# Side-chain preferences of a minibinder against a nucleoside triphosphate pyrophosphatase

The target, a nucleoside triphosphate pyrophosphatase from *Prochlorococcus marinus*, was represented by this sequence: MLILASASQSRKKLLENCQIEFIQIASKFDETTIQEKNIFNLALELSFQKANSLSENIQNLSLPEEFNYGTMEILGCDSIFEFKGEAYGKPSNKEEAFIRWKKMSGEFGFLHTGHTLIIGNFDSTSNIFKITEIIKKTVSSRVYFSNLEDWEIKSYVDTNEPLYCAGGFALEGIGGKYIEKIEGCFSNVMGLSLPWLRENLYR

The starting design was an 88-residue minibinder: NNDGEPVAEADVVLTLPVGVSGDDVWLMLARFFRERDVTNHRARFEDLPSDDPDYHRVRVRVRSPARLREQVAAALRRFAARQRALAQ

Modelled complex:
């Protein structure tokens, strides 16, 4: 049974749409404690810490009765948008979002998603979770933006959607009409590579 | 990232004090790969029978860039030796 160690609605919807059974449990990991300059390492480390924070505390989780025994899989994810070598987080305000979109219009960037899958067995009689496998990968997708006029950028920024998204956009949301092309895994851009998960979840 | 590099598996049996878990091994491996900018790897942990009640044996199989296989194996053995020394 899969646990999604993420509060992301985009990741939740990806799993639901693929008819993958899971429960969603938000990680309590403080992301500000990680210092890493390499964007690929940062995404991967954050994904690991999110998954591992649940694996270290599995006995304290309020799990459904059907999770009391057997193999459990804990999925952690973290997405970072890179534009011209710089990591772009959530814009701080609409002015920053507008300035970023002025730079991104007609250009491309990279969506890096760190993935960690912790596999183990939970023994409900001993309350011990025993890790048997850890699988980690940062998956990268290239995202091409359409050419946008200033009024289109302002209209999008005014929706507030850019303020909640790494990189300032959501492929699966209002921002989808401004994405010209993707090279690589499309679900990775939405926060979770479904092909990577399929390869590793049901081996 | 390390996409497209040749991959190989390090396969090592560790003798660990009973107070040292597979979690400690995974955390050491995570640091090892982060320090080397490796962002695609897998580790498997399998318990083996042990004749000594103060120790347990663990088979650790690590898939990562082939150029690092010997270093991974050495790091695993060094970790286990350090843990045994601390337990004395």
């Amino acid at each position: 049974m899969l646990i999604l160690a993420s509060a992301s609605q985009s990741r939740k919807k990806l799993l639901e749409n693929c008819q993958i059974e899971f429960i969603q449990i938000a990680s309590k990991f403080d992301e500000t404690t990680i210092q890493e300059k390499n964007i690929f390492n940062l995404a991967l480390e954050l994904s690991f810490q999110k998954a591992n924070s649940l694996s270290e505390n599995i006995q304290n989780l309020s799990l459904p009765e059907e999770f009391n025994y057997g193999t459990m899989e804990i999925l952690g994810c973290d997405s970072i948008f890179e534009f011209k070598g710089e990591a772009y987080g959530k814009p701080s305000n609409k002015e920053e979002a507008f300035i970023r979109w002025k730079k991104m219009s007609g250009e491309f960037g990279f969506l890096h998603t760190g993935h960690t899958l912790i596999i183990g067995n939970f023994d409900s009689t001993s309350n011990i979770f025993k890790i048997t496998e850890i699988i980690k990968k940062t998956v990268s997708s290239r995202v091409y933006f359409s050419n946008l006029e200033d009024w289109e950028i302002k209209s999008y920024v005014d929706t507030n959607e850019p303020l909640y998204c790494a990189g300032g956009f959501a492929l699966e949301g209002i921002g989808g009409k401004y994405i010209e092309k993707i090279e690589g895994c499309f679900s990775n851009v939405m926060g979770l590579s479904l092909p990577w998960l399929r390869e590793n979840l049901y081996r | 990232n390390n996409d497209g590099e040749p991959v190989a598996e390090a396969d090592v049996v560790l003798t660990l004090p009973v107070g040292v878990s597979g979690d400690d091994v995974w955390l050491m491996l995570a640091r090892f790969f982060r320090e080397r900018d490796v962002t695609n790897h897998r580790a498997r942990f399998e318990d083996l029978p042990s004749d000594d009640p103060d120790y347990h044996r663990v088979r650790v199989r690590v898939r990562s860039p082939a150029r690092l296989r010997e270093q991974v194996a050495a790091a695993l053995r060094r970790f286990a030796a350090r843990q045994r020394a601390l337990a004395q």

The site combined an exposed strand with neighbouring helices. Binder residues 39, 41, 43 and 45, in and just before strand 2, formed backbone hydrogen bonds with target Thr138, Lys136, Ile134 and Thr132, respectively. Binder helix 1 lay against target Ile131, Ile134 and Asn41, and several salt bridges flanked these contacts.

All structures and binding changes described here came from computational prediction, and none was measured. Each design was compared with the incumbent, the best design up to that point.

## 1. R34A and H41Y

Binder Arg34, in helix 1, formed a salt bridge with target Glu45, while His41, in strand 2, lay against target Lys136. Replacing both left predicted binding about the same, and the starting design stayed. Ala34 lost the bridge and Tyr41 gained a hydrogen bond to Lys136, changes that may have offset each other.

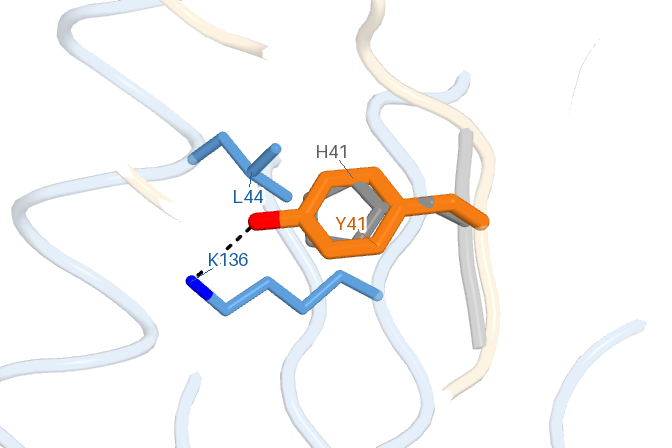
H41Y is shown with the old side chain gray, the new one orange, and target Leu44 and Lys136 blue. Each close-up shows one of several predicted models, with close polar atoms joined by dashes; a bond that most other predictions lack is treated as absent in the text.

## 2. R34T and R44D

Binder Arg34 and the strand 2 residue Arg44 paired with target Glu45 and Glu133, respectively. The predicted effect of editing both was strongly negative. The binder could not be placed reliably, leaving its contacts unknown. Repulsion between Asp44 and Glu133 was plausible, but neither edit was isolated.

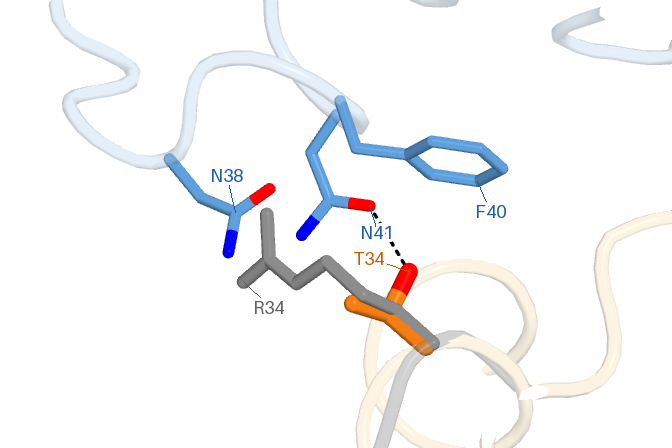
R34T appears near target Asn38, Phe40 and Asn41, with the old binder superimposed on the new pose.

## 3. V38S

Val38, in the binder loop before strand 2, only grazed target Asn41 and Leu44. The serine design ranked level with the incumbent and was set aside. Ser38 made no persistent contact, suggesting that this position contributed little.

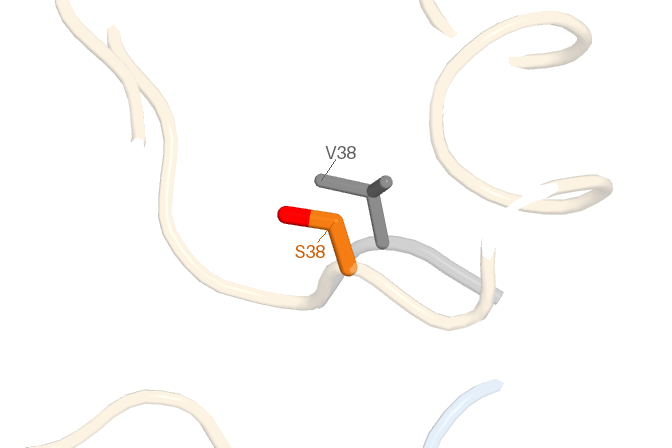
V38S is shown with no target residue near enough to draw.

## 4. H41Y

Binder His41 met target Lys136 through both packing and backbone pairing. Tyrosine alone was predicted to boost binding slightly and was carried forward. It preserved both interactions and added a hydrogen bond to Lys136, the likely source of the small gain.

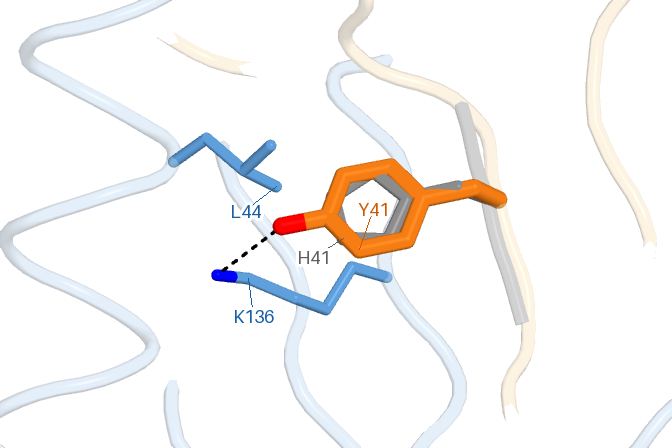
H41Y lies beside target Leu44 and Lys136.

## 5. D3Y

Asp3, in the binder's N-terminal loop, formed a salt bridge with target Lys137. Its replacement was computed to be unfavorable. Tyr3 found no stable partner, so the edit probably surrendered a useful charge pair without supplying packing in return.

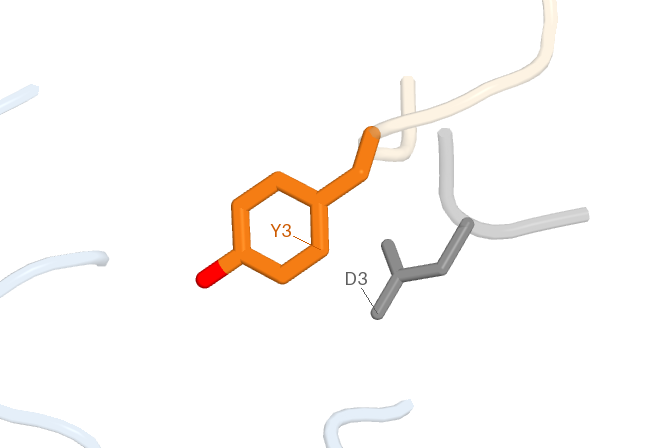
D3Y is shown with the old binder overlaid on the new pose and no target residue within drawing range.

## 6. T39Q

Binder Thr39, just before strand 2, nestled among target Phe40, Asn41 and Leu44 and paired with the Thr138 backbone. The glutamine design ranked worse. Gln39 kept these contacts and added a hydrogen bond to Asn41, but binder Arg34 lost its links to target Gln35 and Glu36. Compact threonine may have suited this junction better.

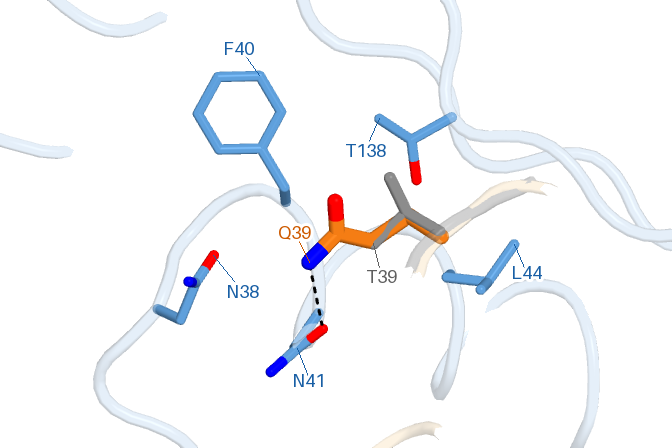
T39Q sits among target Asn38, Phe40, Asn41, Leu44 and Thr138.

## 7. N40W

Asn40, in binder strand 2, rested against target Lys137. Tryptophan made no appreciable difference to predicted binding and was not retained. It touched the same lysine, its large ring apparently finding no further surface to cover.

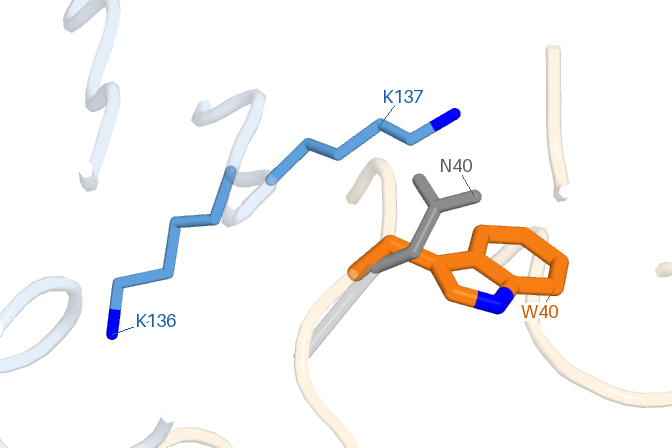
N40W is drawn with target Lys136 and Lys137.

## 8. N1W

The binder's first residue, Asn1, touched target Phe40. The predicted effect of tryptophan was neutral, and the incumbent stood. Trp1 additionally reached target Phe110, His112 and Ser140, so broader contact did not explain the ranking.

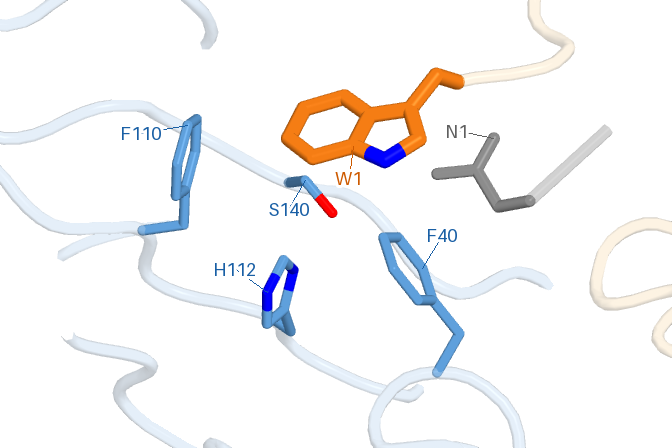
N1W appears with target Phe40, Phe110, His112 and Ser140, the old binder overlaid on the new pose.

## 9. W26L

In the incumbent, Trp26 of helix 1 lay against target Phe48, Ile134 and Lys136. The leucine design was predicted to bind slightly better and became the incumbent. Leu26 contacted target Ile131 and Ile134, suggesting that a smaller aliphatic group fitted this hydrophobic patch comfortably.

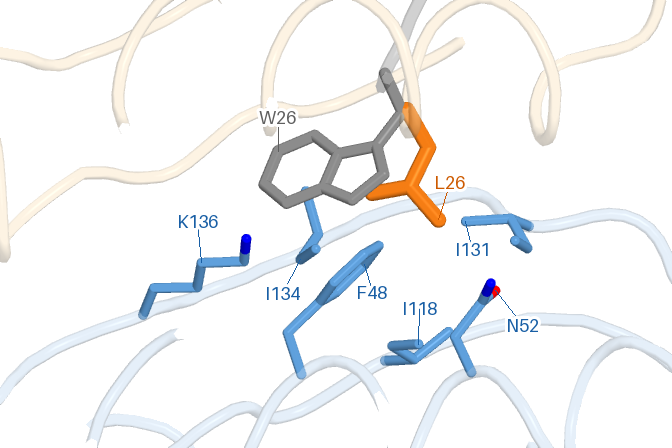
W26L is shown with target Phe48, Asn52, Ile118, Ile131, Ile134 and Lys136.

## 10. A43W

Binder Ala43, in strand 2, paired with the backbone of target Ile134. Tryptophan was predicted to diminish binding sharply. The pairing survived and the ring touched Ile134, but binder Arg34 lost its bridge to target Glu45. So bulky a residue may have disturbed the binder's seating.

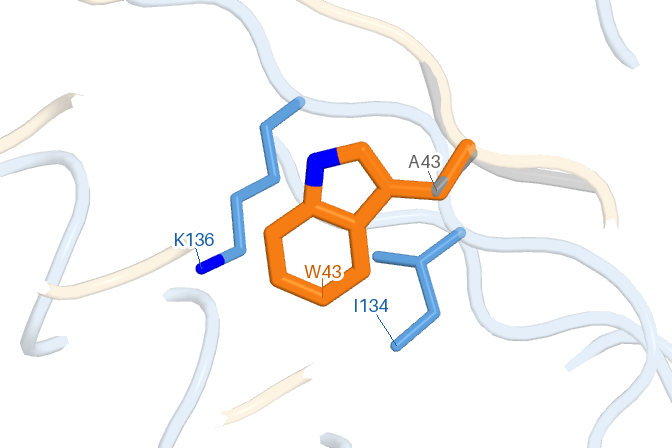
A43W lies beside target Ile134 and Lys136.

## 11. R34A

Binder Arg34 now formed salt bridges with target Glu36 and Glu45. Alanine ranked about equally and was not adopted. Both bridges disappeared, while the Ala34 backbone hydrogen-bonded to target Asn41. These charge pairs seemed dispensable, as solvent-exposed ones often are.

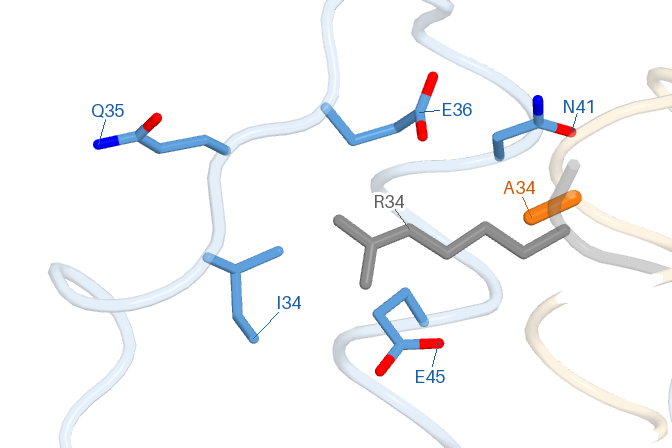
R34A is drawn with target Ile34, Gln35, Glu36, Asn41 and Glu45.

## 12. L26F and D37N

Binder Leu26 touched target Ile131 and Ile134, and the loop residue Asp37 hydrogen-bonded to target Asn41 near the like-charged Glu36. Together the edits were computed to be neutral, and neither was kept. Phe26 reached target Phe48, Ile134 and Lys136, while Asn37 preserved the hydrogen bond. Any relief of repulsion was apparently small or offset.

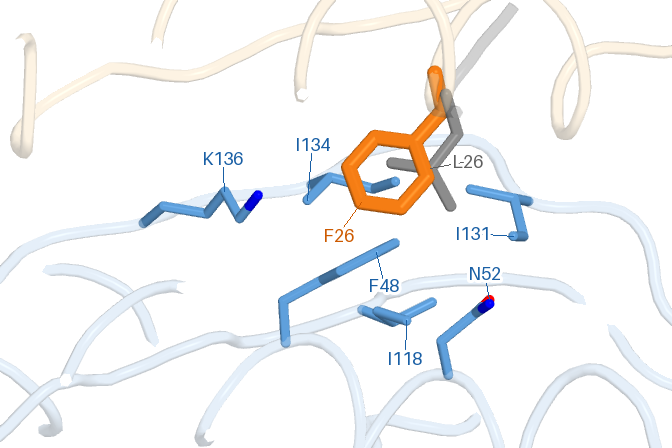
L26F appears with target Phe48, Asn52, Ile118, Ile131, Ile134 and Lys136.

## 13. V38I and A43N

Binder Val38 brushed target Leu44, and Ala43 paired with target Ile134. The predicted effect was probably negative. Ile38 remained peripheral, and Asn43 kept only the backbone bond. A polar amide beside hydrophobic Ile134 may have been costly, although the edits were not separated.

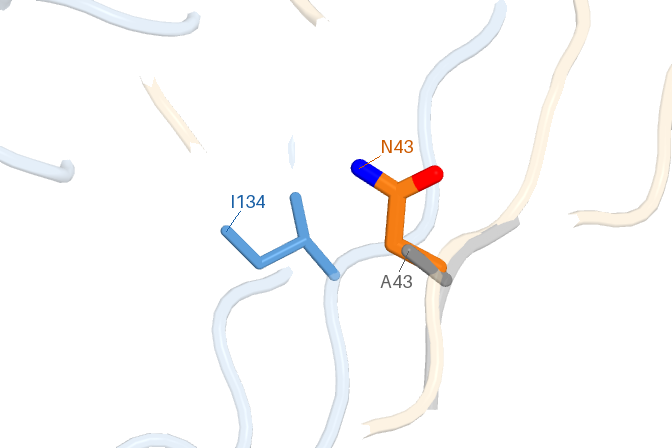
A43N is shown next to target Ile134.

## 14. R34A and R42N

Binder Arg34 bridged to target Glu36 and Glu45. Arg42, in strand 2, lay across target Glu133 and Ile135, pairing with the glutamate near target Arg203. This design ranked far worse. Asn42 still touched Ile135 but no longer reached Glu133. Because R34A alone had been neutral, the penalty likely arose from R42N or from the combination.

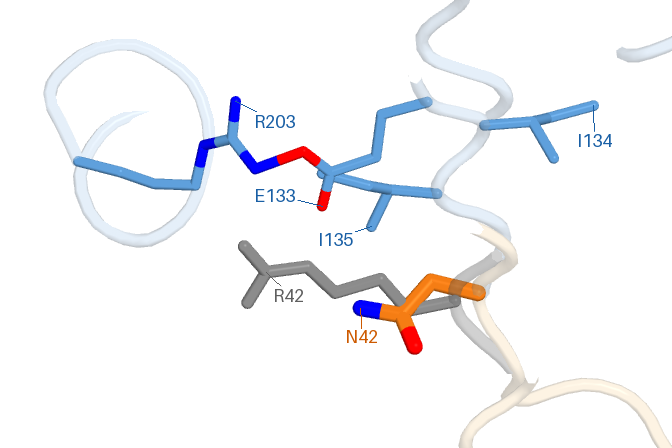
R42N is drawn with target Glu133, Ile134, Ile135 and Arg203.

## 15. D47S

Asp47, in binder strand 2, had initially paired with target Lys130 but had no lasting contact in the incumbent. Predicted binding hardly changed with serine, which was not kept. Ser47 also lacked a partner, consistent with a marginal role.

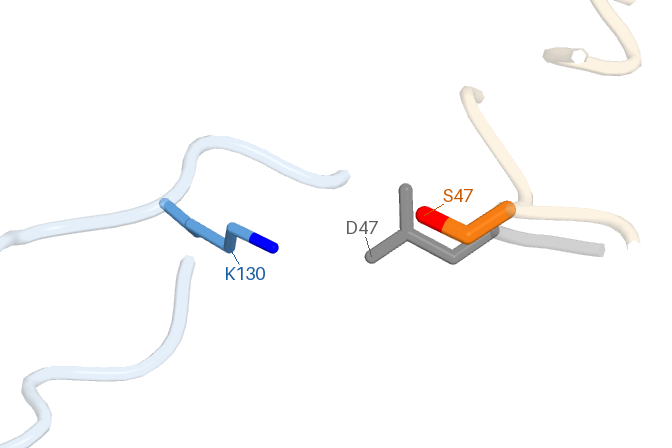
D47S appears near target Lys130.

## 16. L26F and R42Q

Binder Leu26 contacted target Ile131 and Ile134, while Arg42 engaged target Glu133 and Ile135. With both replaced, the design was predicted to bind much worse. Phe26 added target Phe48 and Ile118 to its contacts, and Gln42 exchanged the salt bridge for a hydrogen bond. Altered packing, lost charge or both could have been responsible.

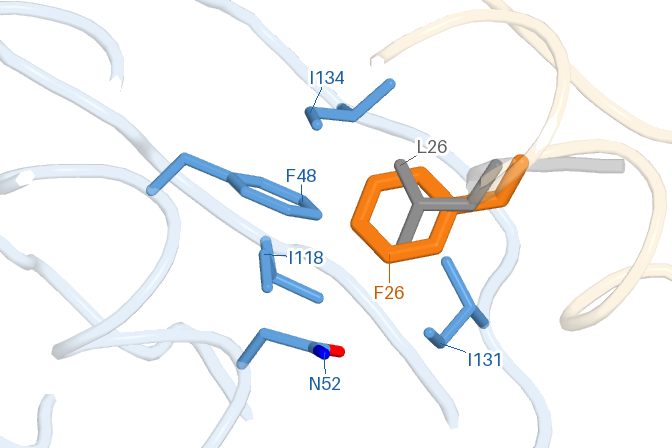
L26F sits among target Phe48, Asn52, Ile118, Ile131 and Ile134.

## 17. R42Q

Binder Arg42, the salt-bridge partner of target Glu133, was next edited alone. The design ranked alongside the incumbent without replacing it. Gln42 hydrogen-bonded to Glu133 and touched target Ile135. Reaching the glutamate, which asparagine had not done, thus seemed more important than charge, and the previous penalty probably reflected the combination with Phe26.

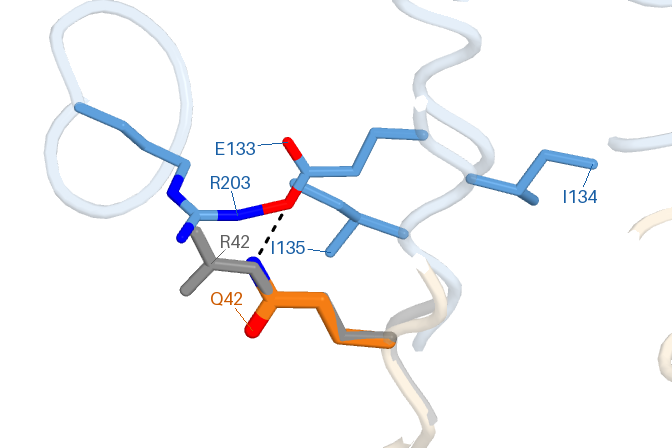
R42Q is shown with target Glu133, Ile134, Ile135 and Arg203.

## 18. N1Y and A30Q

Binder Asn1 touched target Phe40, and Ala30, in helix 1, touched target Phe48. The computed effect was negligible, and the incumbent remained. Tyr1 held no steady contact, whereas Gln30 kept Phe48 and hydrogen-bonded to target Lys136. Gains and losses may have balanced.

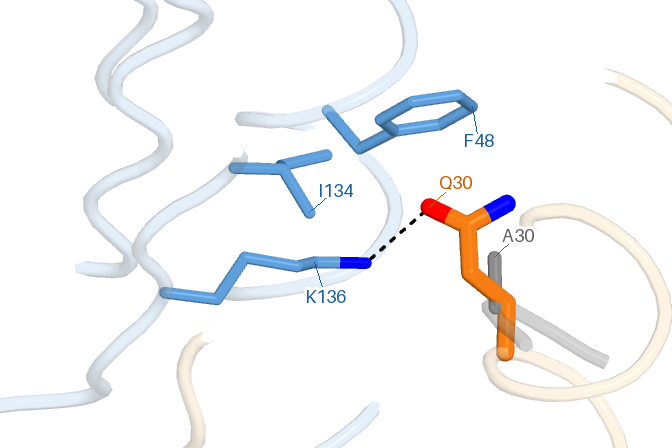
A30Q lies near target Phe48, Ile134 and Lys136.

## 19. D23L and A43V

Binder Asp23, in helix 1, scarcely reached target Ile131, and Ala43 met target Ile134 only through its backbone. The pair of edits was computed to be favorable, and both were retained. Leu23 rested against target Glu56, while Val43 added packing on Ile134. Removing a negative charge near Glu56 and adding modest hydrophobic bulk could each have helped, but neither was tested alone.

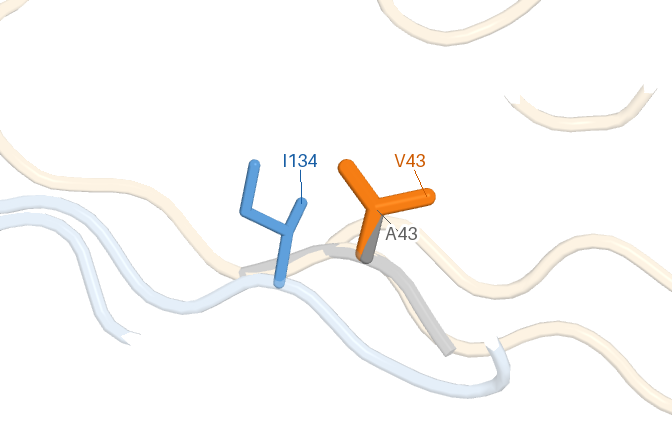
A43V is drawn beside target Ile134.

## The final design and the target's preferences

The best design carried D23L, W26L, H41Y and A43V: NNDGEPVAEADVVLTLPVGVSGLDVLLMLARFFRERDVTNYRVRFEDLPSDDPDYHRVRVRVRSPARLREQVAAALRRFAARQRALAQ

It ranked far better than the starting design, and its interface was predicted with confidence.

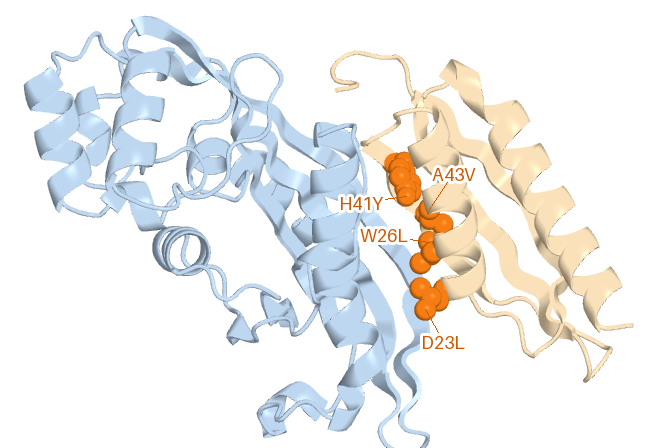
The final complex shows the target in pale blue, the binder in pale orange, and side chains differing from the start as orange spheres.

The predictions favored a binder that paired with the target's exposed strand through positions 39, 41, 43 and 45. Along this stretch they preferred compact threonine at 39 and, slightly, hydrogen-bonding tyrosine at 41. Position 43 suited a small hydrophobic residue, and position 42 a polar side chain long enough to reach target Glu133. In helix 1, leucine was slightly preferred at 26, and Leu23 was favorable together with Val43. Binder Asp3 appeared worth keeping opposite target Lys137, as, less certainly, did Arg44 opposite target Glu133.

The predictions disfavored tryptophan at binder position 43, glutamine at 39 and Phe26 combined with Gln42. Paired edits also cast doubt on asparagine at 42 or 43 and aspartate at 44. Single edits at binder positions 1, 34, 38, 40 and 47 changed little, so extra aromatic bulk or more salt bridges did not in themselves ensure better predicted binding.